# Fitting a minibinder to a cyanobacterial transcriptional regulator

A methionine, with its flexible, oily side chain, stands on a helix at one end of this binding site. Leucines and charged residues follow it along the helix, and a strand runs alongside. The target is a transcriptional regulator from Cyanobacteriota, possibly a single domain of the full protein.

Target sequence: MDDLDSKILETLMTDGRITWSDLASQCGVSSPAIGERVRRLEKRGIIQGYGVVVDPVQLGYDITAFVTVVLEHPNYRQDFLDYVQITSAIQECHHVAGDGDYLLKVRCSRMADLERILSEEIKGLPGILQTKTSIALSTVKETTALAV

Starting binder sequence: MSDSDEPLGEVTYDVNDDNSKKFFKLLDIILKQPELFVSVVFTIDDDDKYTLTLYGNEDFAPFFKKNYADVEDSDIDENIEKFLKIFEEWKREQ

Backbone model:
Amino acid sequence: MDDLDSKILETLMTDGRITWSDLASQCGVSSPAIGERVRRLEKRGIIQGYGVVVDPVQLGYDITAFVTVVLEHPNYRQDFLDYVQITSAIQECHHVAGDGDYLLKVRCSRMADLERILSEEIKGLPGILQTKTSIALSTVKETTALAV
Amino acid sequence: MSDSDEPLGEVTYDVNDDNSKKFFKLLDIILKQPELFVSVVFTIDDDDKYTLTLYGNEDFAPFFKKNYADVEDSDIDENIEKFLKIFEEWKREQ
């Protein structure tokens, strides 16, 4: 990845609606050169997709929680991961080192939703020894942008 | 070191249909004043227990401890009422 690719990525991460013409102007290259570079970054999987960034609070998602999950045995892993994949309230699931097995980022609108996810759905899965939930009291910073 | 380094309390409730609704109601009440806390953490374990631990900020923690009986001696309905009361008292003294 060269300096041009880095500038393309940086700009797209902050202005995903920029035209190839404007991006080409900023980078000092032709619009076809930008298009080729972007297509290559997409084919390599460096650009995984495009999306809009929204304010969860304005959409009524007032609750963010980080949930550590402890499994009794690795045999229960797949049942847990299948649940994670279909559960839209779970925005992130990380297999972590240290205390616990998985760290979830859960985002929902009401405490009744969090109750159902934790006390019914996750607790109802086989092999859940414990969950530990830290409620986000505020979100100071949240971004997918990377330095390139 | 300071009052904010000690929890406001640690409480444990049985996981059952009645307590689950009340427990998450208590959390909802606490989170109406999130700026008063530095930590809101709970566990759900295979012994069917909720365990909630609360840490107040440097201003609220001493206010809470001066004006308030130990939350560990109270049931969940009592603690719901205690938080509603102490939040009103806090607002009046601000």

All structures and binding effects described here come from computed predictions, not from measurements.

The 94-residue binder lays its first helix against the target's helix, around Met111 and Glu115. Its second strand pairs with the target's strand through backbone hydrogen bonds to Thr131, Thr133 and Ile135. Every swap is made in the binder, and each variant is compared with the running best, initially the starting design.

## 1. Position 24

What happens when Phe24, in the first helix, is swapped to Leu?

Result: Phe24 to Leu is expected to hurt badly. The phenylalanine ring rests against target Met111, Leu114, Glu115 and Leu118. With leucine, the binder cannot be placed reliably, so its new contacts are unknown. A smaller side chain probably fills this largely hydrophobic patch too poorly.

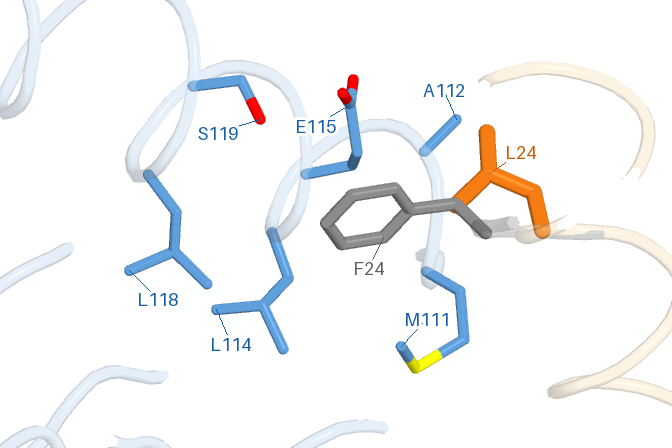
Phe24 to Leu near target Met111, Leu114, Glu115 and Leu118, with the old side chain gray, the new one orange and target residues blue. In every panel, a dashed line is a polar contact in that particular model; only those that persist from model to model count as bonds in the text.

## 2. Positions 28, 38, 41 and 50

How does the binder fare with Asp28 to Gln, Val38 to Asp, Val41 to Ile and Tyr50 to Val?

Result: The set is computed to be about neutral and is not kept. Gln28 only grazes target Met111, where aspartate sat closely, and position 38 stays at the fringe of target Leu137. Ile41 still meets target Lys132 but no longer Ser134, while Val50 lacks tyrosine's hydrogen bond to target Ser119. Elsewhere, some packing is lost and binder Ser20 gains a hydrogen bond to target Glu115, so gains and losses may cancel.

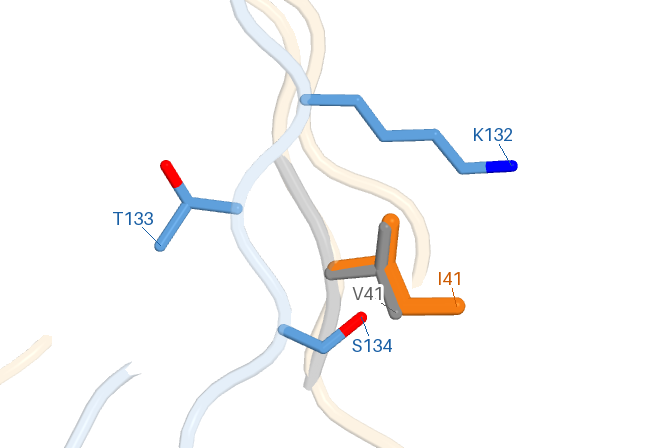
Val41 to Ile beside target Lys132, Thr133 and Ser134.

## 3. Positions 28, 41, 46 and 68

What comes of combining Asp28 to Glu, Val41 to Glu, Asp46 to Lys and Tyr68 to Gly?

Result: These swaps are expected to help, and the variant becomes the running best. Where Val41 simply lay against target Lys132 and Ser134, glutamate forms a salt bridge with the lysine and a hydrogen bond with the serine. Glu28 keeps the contact with target Met111, Lys46 keeps the backbone pairing with target Leu129, and loop position 68 remains off the interface. Matching a carboxylate to this polar face of the strand is a plausible reason for the gain, but no swap can be credited alone.

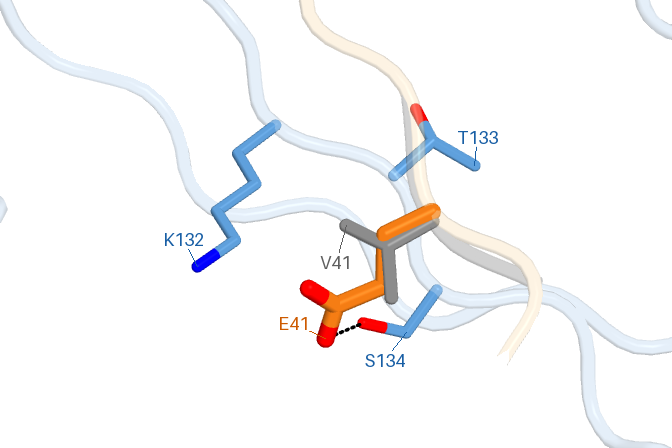
Val41 to Glu beside target Lys132, Thr133 and Ser134.

## 4. Position 93

What does Glu93 to Leu do at the end of the third helix?

Result: Little change is expected, and the running best stands. The swap trades a charge for a hydrophobic group, but neither side chain has lasting contact with the target.

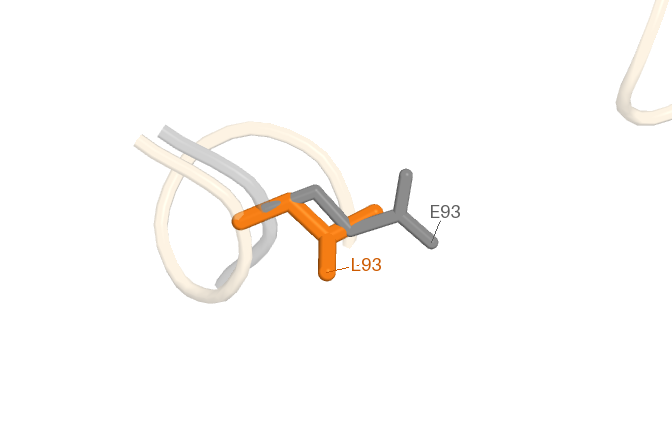
Glu93 to Leu, with no target residue near enough to draw.

## 5. Position 53

How does Thr53 to His, in the third strand, affect the design?

Result: The computed effect is roughly neutral, so threonine stays. Neither residue engages the target. Binder Ser20 picks up a hydrogen bond to target Glu115 while binder Ile44 loses touch with target Leu118, with no evident net effect.

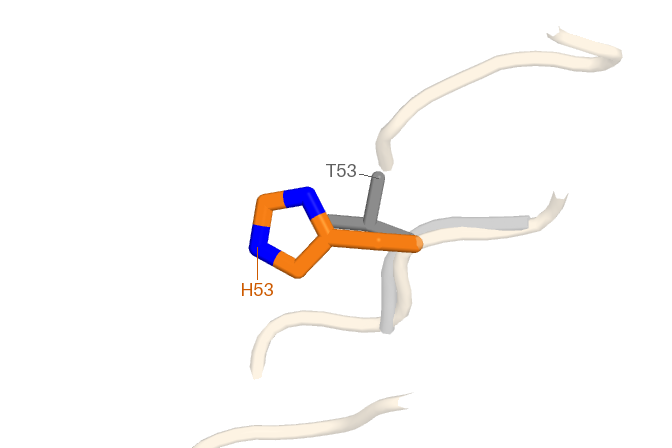
Thr53 to His, with no target residue in range.

## 6. Position 77

What follows from swapping Asp77 to Phe in the third helix?

Result: This swap is computed to be strongly unfavorable. Position 77 has no stable target contact before or after. A backbone hydrogen bond between binder Lys21 and target Glu115 disappears, but the contacts do not account for so large a penalty.

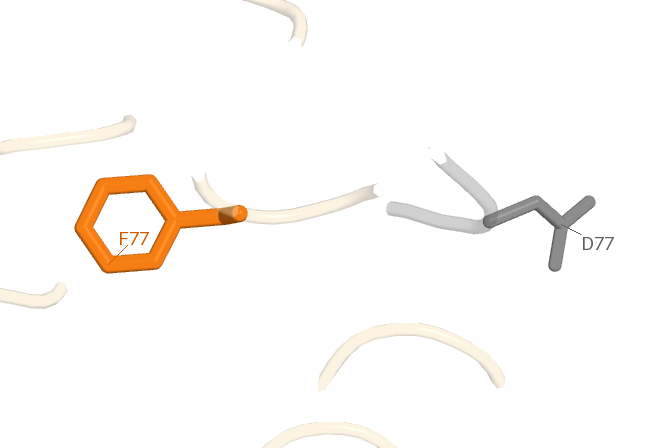
Asp77 to Phe, with the old binder overlaid on the new pose and no target residue near enough to draw.

## 7. Position 20

What is the effect of Ser20 to Arg in the first helix?

Result: Ser20 to Arg is computed to be favorable and is carried into the running best. Serine contacted only Glu115 of the target. Arginine stretches along Glu115, Ser119 and Glu120 and forms salt bridges with the glutamates, which suggests that a long, positive side chain suits this acidic stretch of helix. Binder Lys46 also gains a backbone hydrogen bond to target Lys123. The variant comes out ahead even though binder Phe24 and Ile44 lose their packing against target Leu118, and binder Lys21 its backbone hydrogen bond to Glu115.

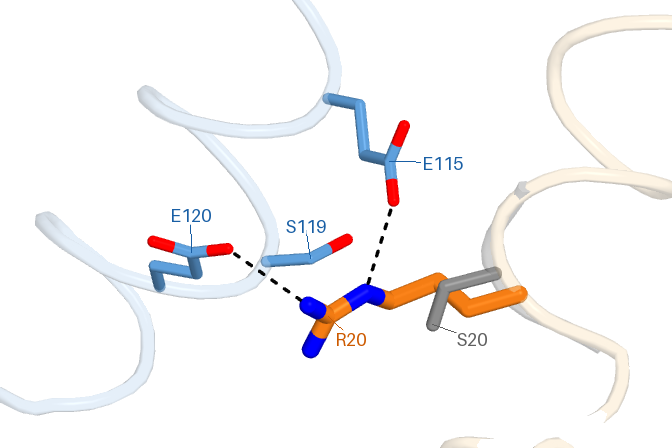
Ser20 to Arg beside target Glu115, Ser119 and Glu120.

## 8. Positions 34, 41, 46 and 50

How do Pro34 to Leu, Glu41 to Ser, Lys46 to Tyr and Tyr50 to Thr work together?

Result: Together they are expected to hurt. Ser41 still touches target Ser134 but gives up the hydrogen bond to it and the salt bridge with Lys132. Thr50 no longer reaches target Ser119, and binder Arg20 loses its salt bridges. Contacts at loop positions 34 and 46 are unchanged. The lost polar interactions probably outweigh a new hydrogen bond from binder Asp45 to target Gln130.

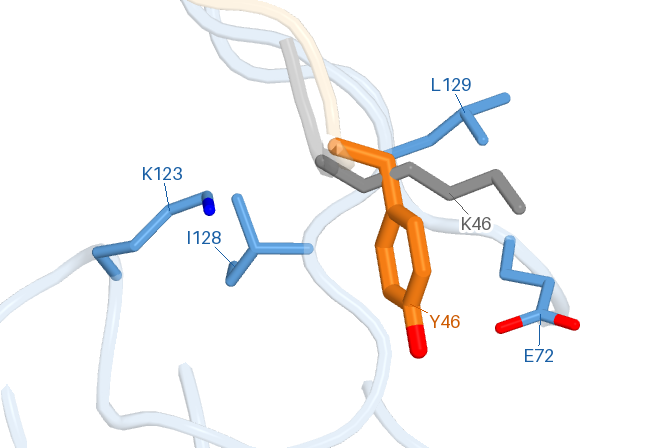
Lys46 to Tyr near target Glu72, Lys123, Ile128 and Leu129.

## 9. Position 77

What happens with Asp77 to Tyr?

Result: Tyrosine is computed to be unfavorable. Like aspartate, it stays clear of the target, although binder Lys46 loses its backbone hydrogen bond to target Lys123. Since both aromatic swaps here fare poorly, a bulky ring or the missing charge may disturb the binder itself.

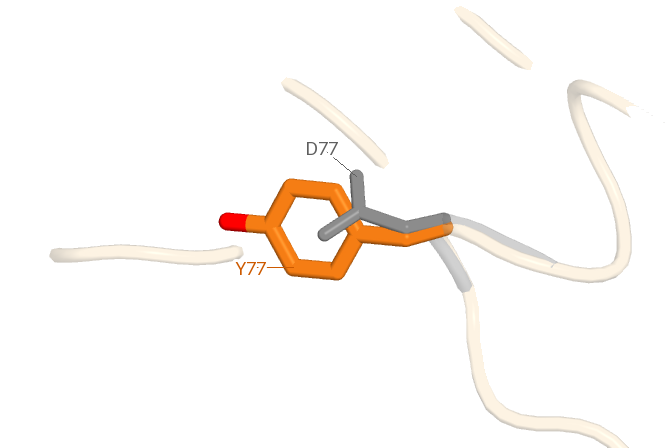
Asp77 to Tyr, with no target residue close enough to show.

## 10. Position 69

How does the design respond to Ala69 to Gly in a loop?

Result: No real difference is expected, and alanine is retained. Removing the methyl group allows more backbone freedom, but neither residue makes sustained contact with the target.

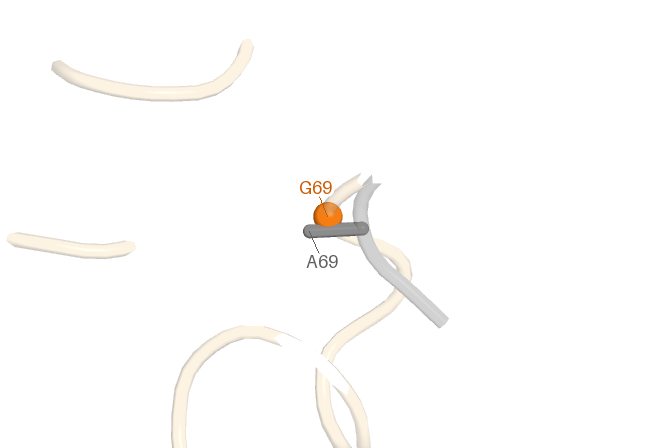
Ala69 to Gly, with no target residue nearby.

## 11. Position 37

What does Phe37 to Tyr do in the loop before the second strand?

Result: Adding this hydroxyl is expected to hurt. Either ring only brushes target Leu137. However, binder Val40 loses its packing against Leu137, and binder Glu41 loses its hydrogen bond and packing with target Ser134. The more polar ring may act indirectly by shifting the neighboring strand.

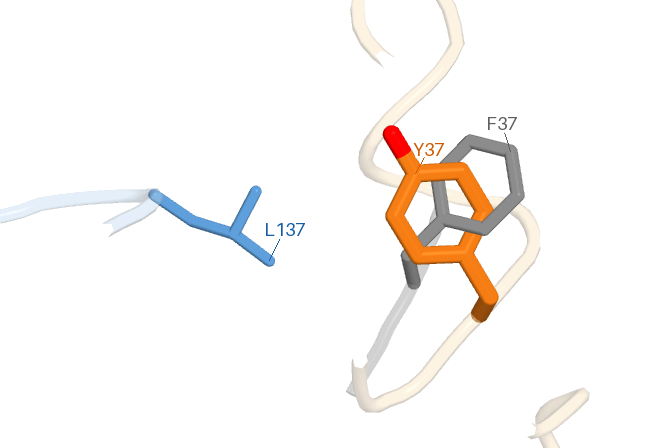
Phe37 to Tyr near target Leu137.

## 12. Positions 21, 34, 41 and 42

What is the combined effect of Lys21 to Tyr, Pro34 to Leu, Glu41 to Ala and Phe42 to Trp?

Result: The combination is computed to be unfavorable. Tyr21 and Ala41 forfeit the salt bridges with target Glu115 and Lys132, respectively. Trp42 keeps phenylalanine's contacts and also reaches target Leu114, while Leu34 settles against target Leu137 as binder Val40 leaves it. The added hydrophobic contact seems not to make up for the missing charge pairs, though the individual effects cannot be separated.

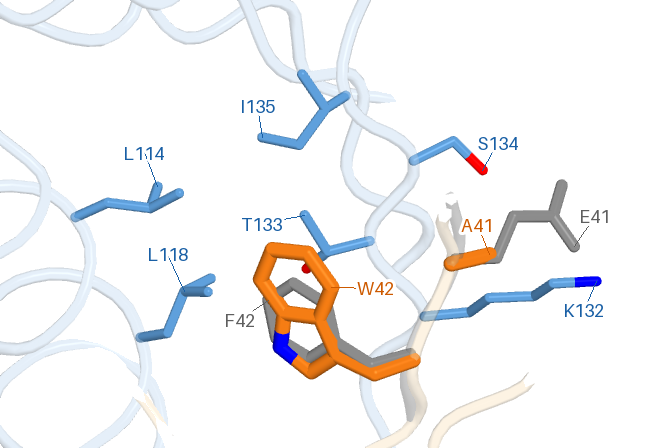
Phe42 to Trp and Glu41 to Ala with target Leu114, Leu118, Lys132, Thr133, Ser134 and Ile135.

## 13. Positions 20, 21, 41 and 46

How does a variant with Arg20 to His, Lys21 to Met, Glu41 to Leu and Lys46 to Asn compare?

Result: These swaps are expected to hurt a great deal. His20 hydrogen-bonds to target Glu115 and Met21 lies against it, but the salt bridges to Glu115 and Glu120 are gone. Leu41 cannot pair with target Lys132 and scarcely meets the strand. Asn46 holds the backbone pairing with target Leu129 but drops the bond to Lys123. Removing complementary charges along both helix and strand is a likely cause.

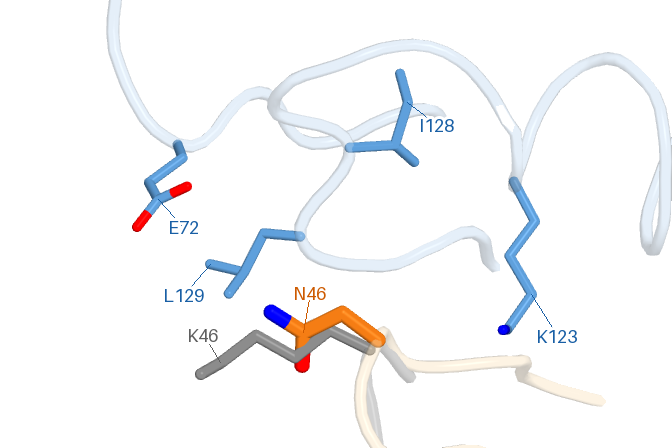
Lys46 to Asn near target Glu72, Lys123, Ile128 and Leu129.

## 14. Position 10

What does Glu10 to Lys, a charge reversal in the first strand, bring?

Result: It is computed to be about neutral and is not adopted. Neither charge finds a steady partner on the target. Binder Pro34 gains contact with target Leu137, without apparent benefit.

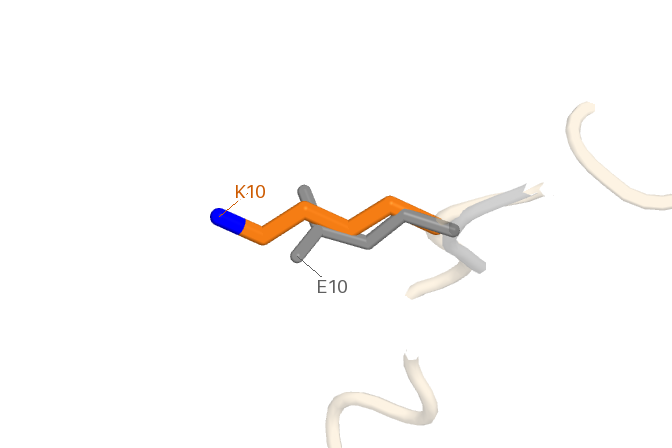
Glu10 to Lys, with no target residue within drawing distance.

## 15. Positions 21, 24, 42 and 48

What happens with Lys21 to His, Phe24 to His, Phe42 to Thr and Asp48 to Ala?

Result: The set is computed to be highly unfavorable. His24 meets target Ala112 and Glu115, leaving Met111 and Leu114. Thr42 preserves the backbone hydrogen bond with target Thr133 but loses the ring's packing against Leu118, Thr133 and Ile135. His21 and Ala48 surrender the salt bridges with target Glu115 and Lys123. Contacts also shift in and around the binder's second strand. Hydrophobic and charged contacts vanish together, so either loss or both may be responsible.

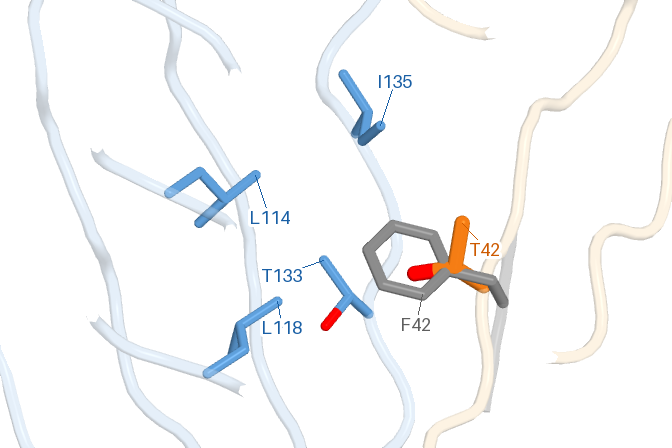
Phe42 to Thr among target Leu114, Leu118, Thr133 and Ile135.

## The overall best design

Variant 7 is the best overall and is predicted to bind better than the starting design. It carries Ser20 to Arg along with the swaps from variant 3: Asp28 to Glu, Val41 to Glu, Asp46 to Lys and Tyr68 to Gly.

Final binder sequence: MSDSDEPLGEVTYDVNDDNRKKFFKLLEIILKQPELFVSVEFTIDKDDKYTLTLYGNEDFAPFFKKNGADVEDSDIDENIEKFLKIFEEWKREQ

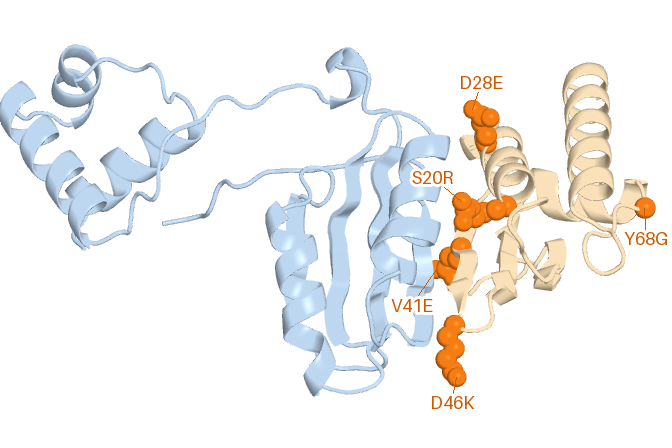
The final complex, with the target pale blue, the binder pale orange and side chains that differ from the start as orange spheres.

## What this target wants from a binder

The predictions favor a paired strand and a hydrophobic center bordered by complementary charges. Binder positions 40, 42, 44 and 46 supply the backbone pairing. Phe24 covers target Met111 and Leu114, and even leucine is a poor substitute. A large aromatic also appears to suit position 42, against target Leu118 and Ile135, though it changes only alongside other swaps.

Around that center, the clearest preference is for arginine at position 20, facing target Glu115 and Glu120. Combined swaps also point to a positive side chain at 21 for target Glu115, and to acidic ones at 41 and 48 for target Lys132 and Lys123.

The predictions argue against shrinking the central rings or removing those charges. They also disfavor tyrosine at 37 and aromatics at 77, even though these positions have little or no contact with the target.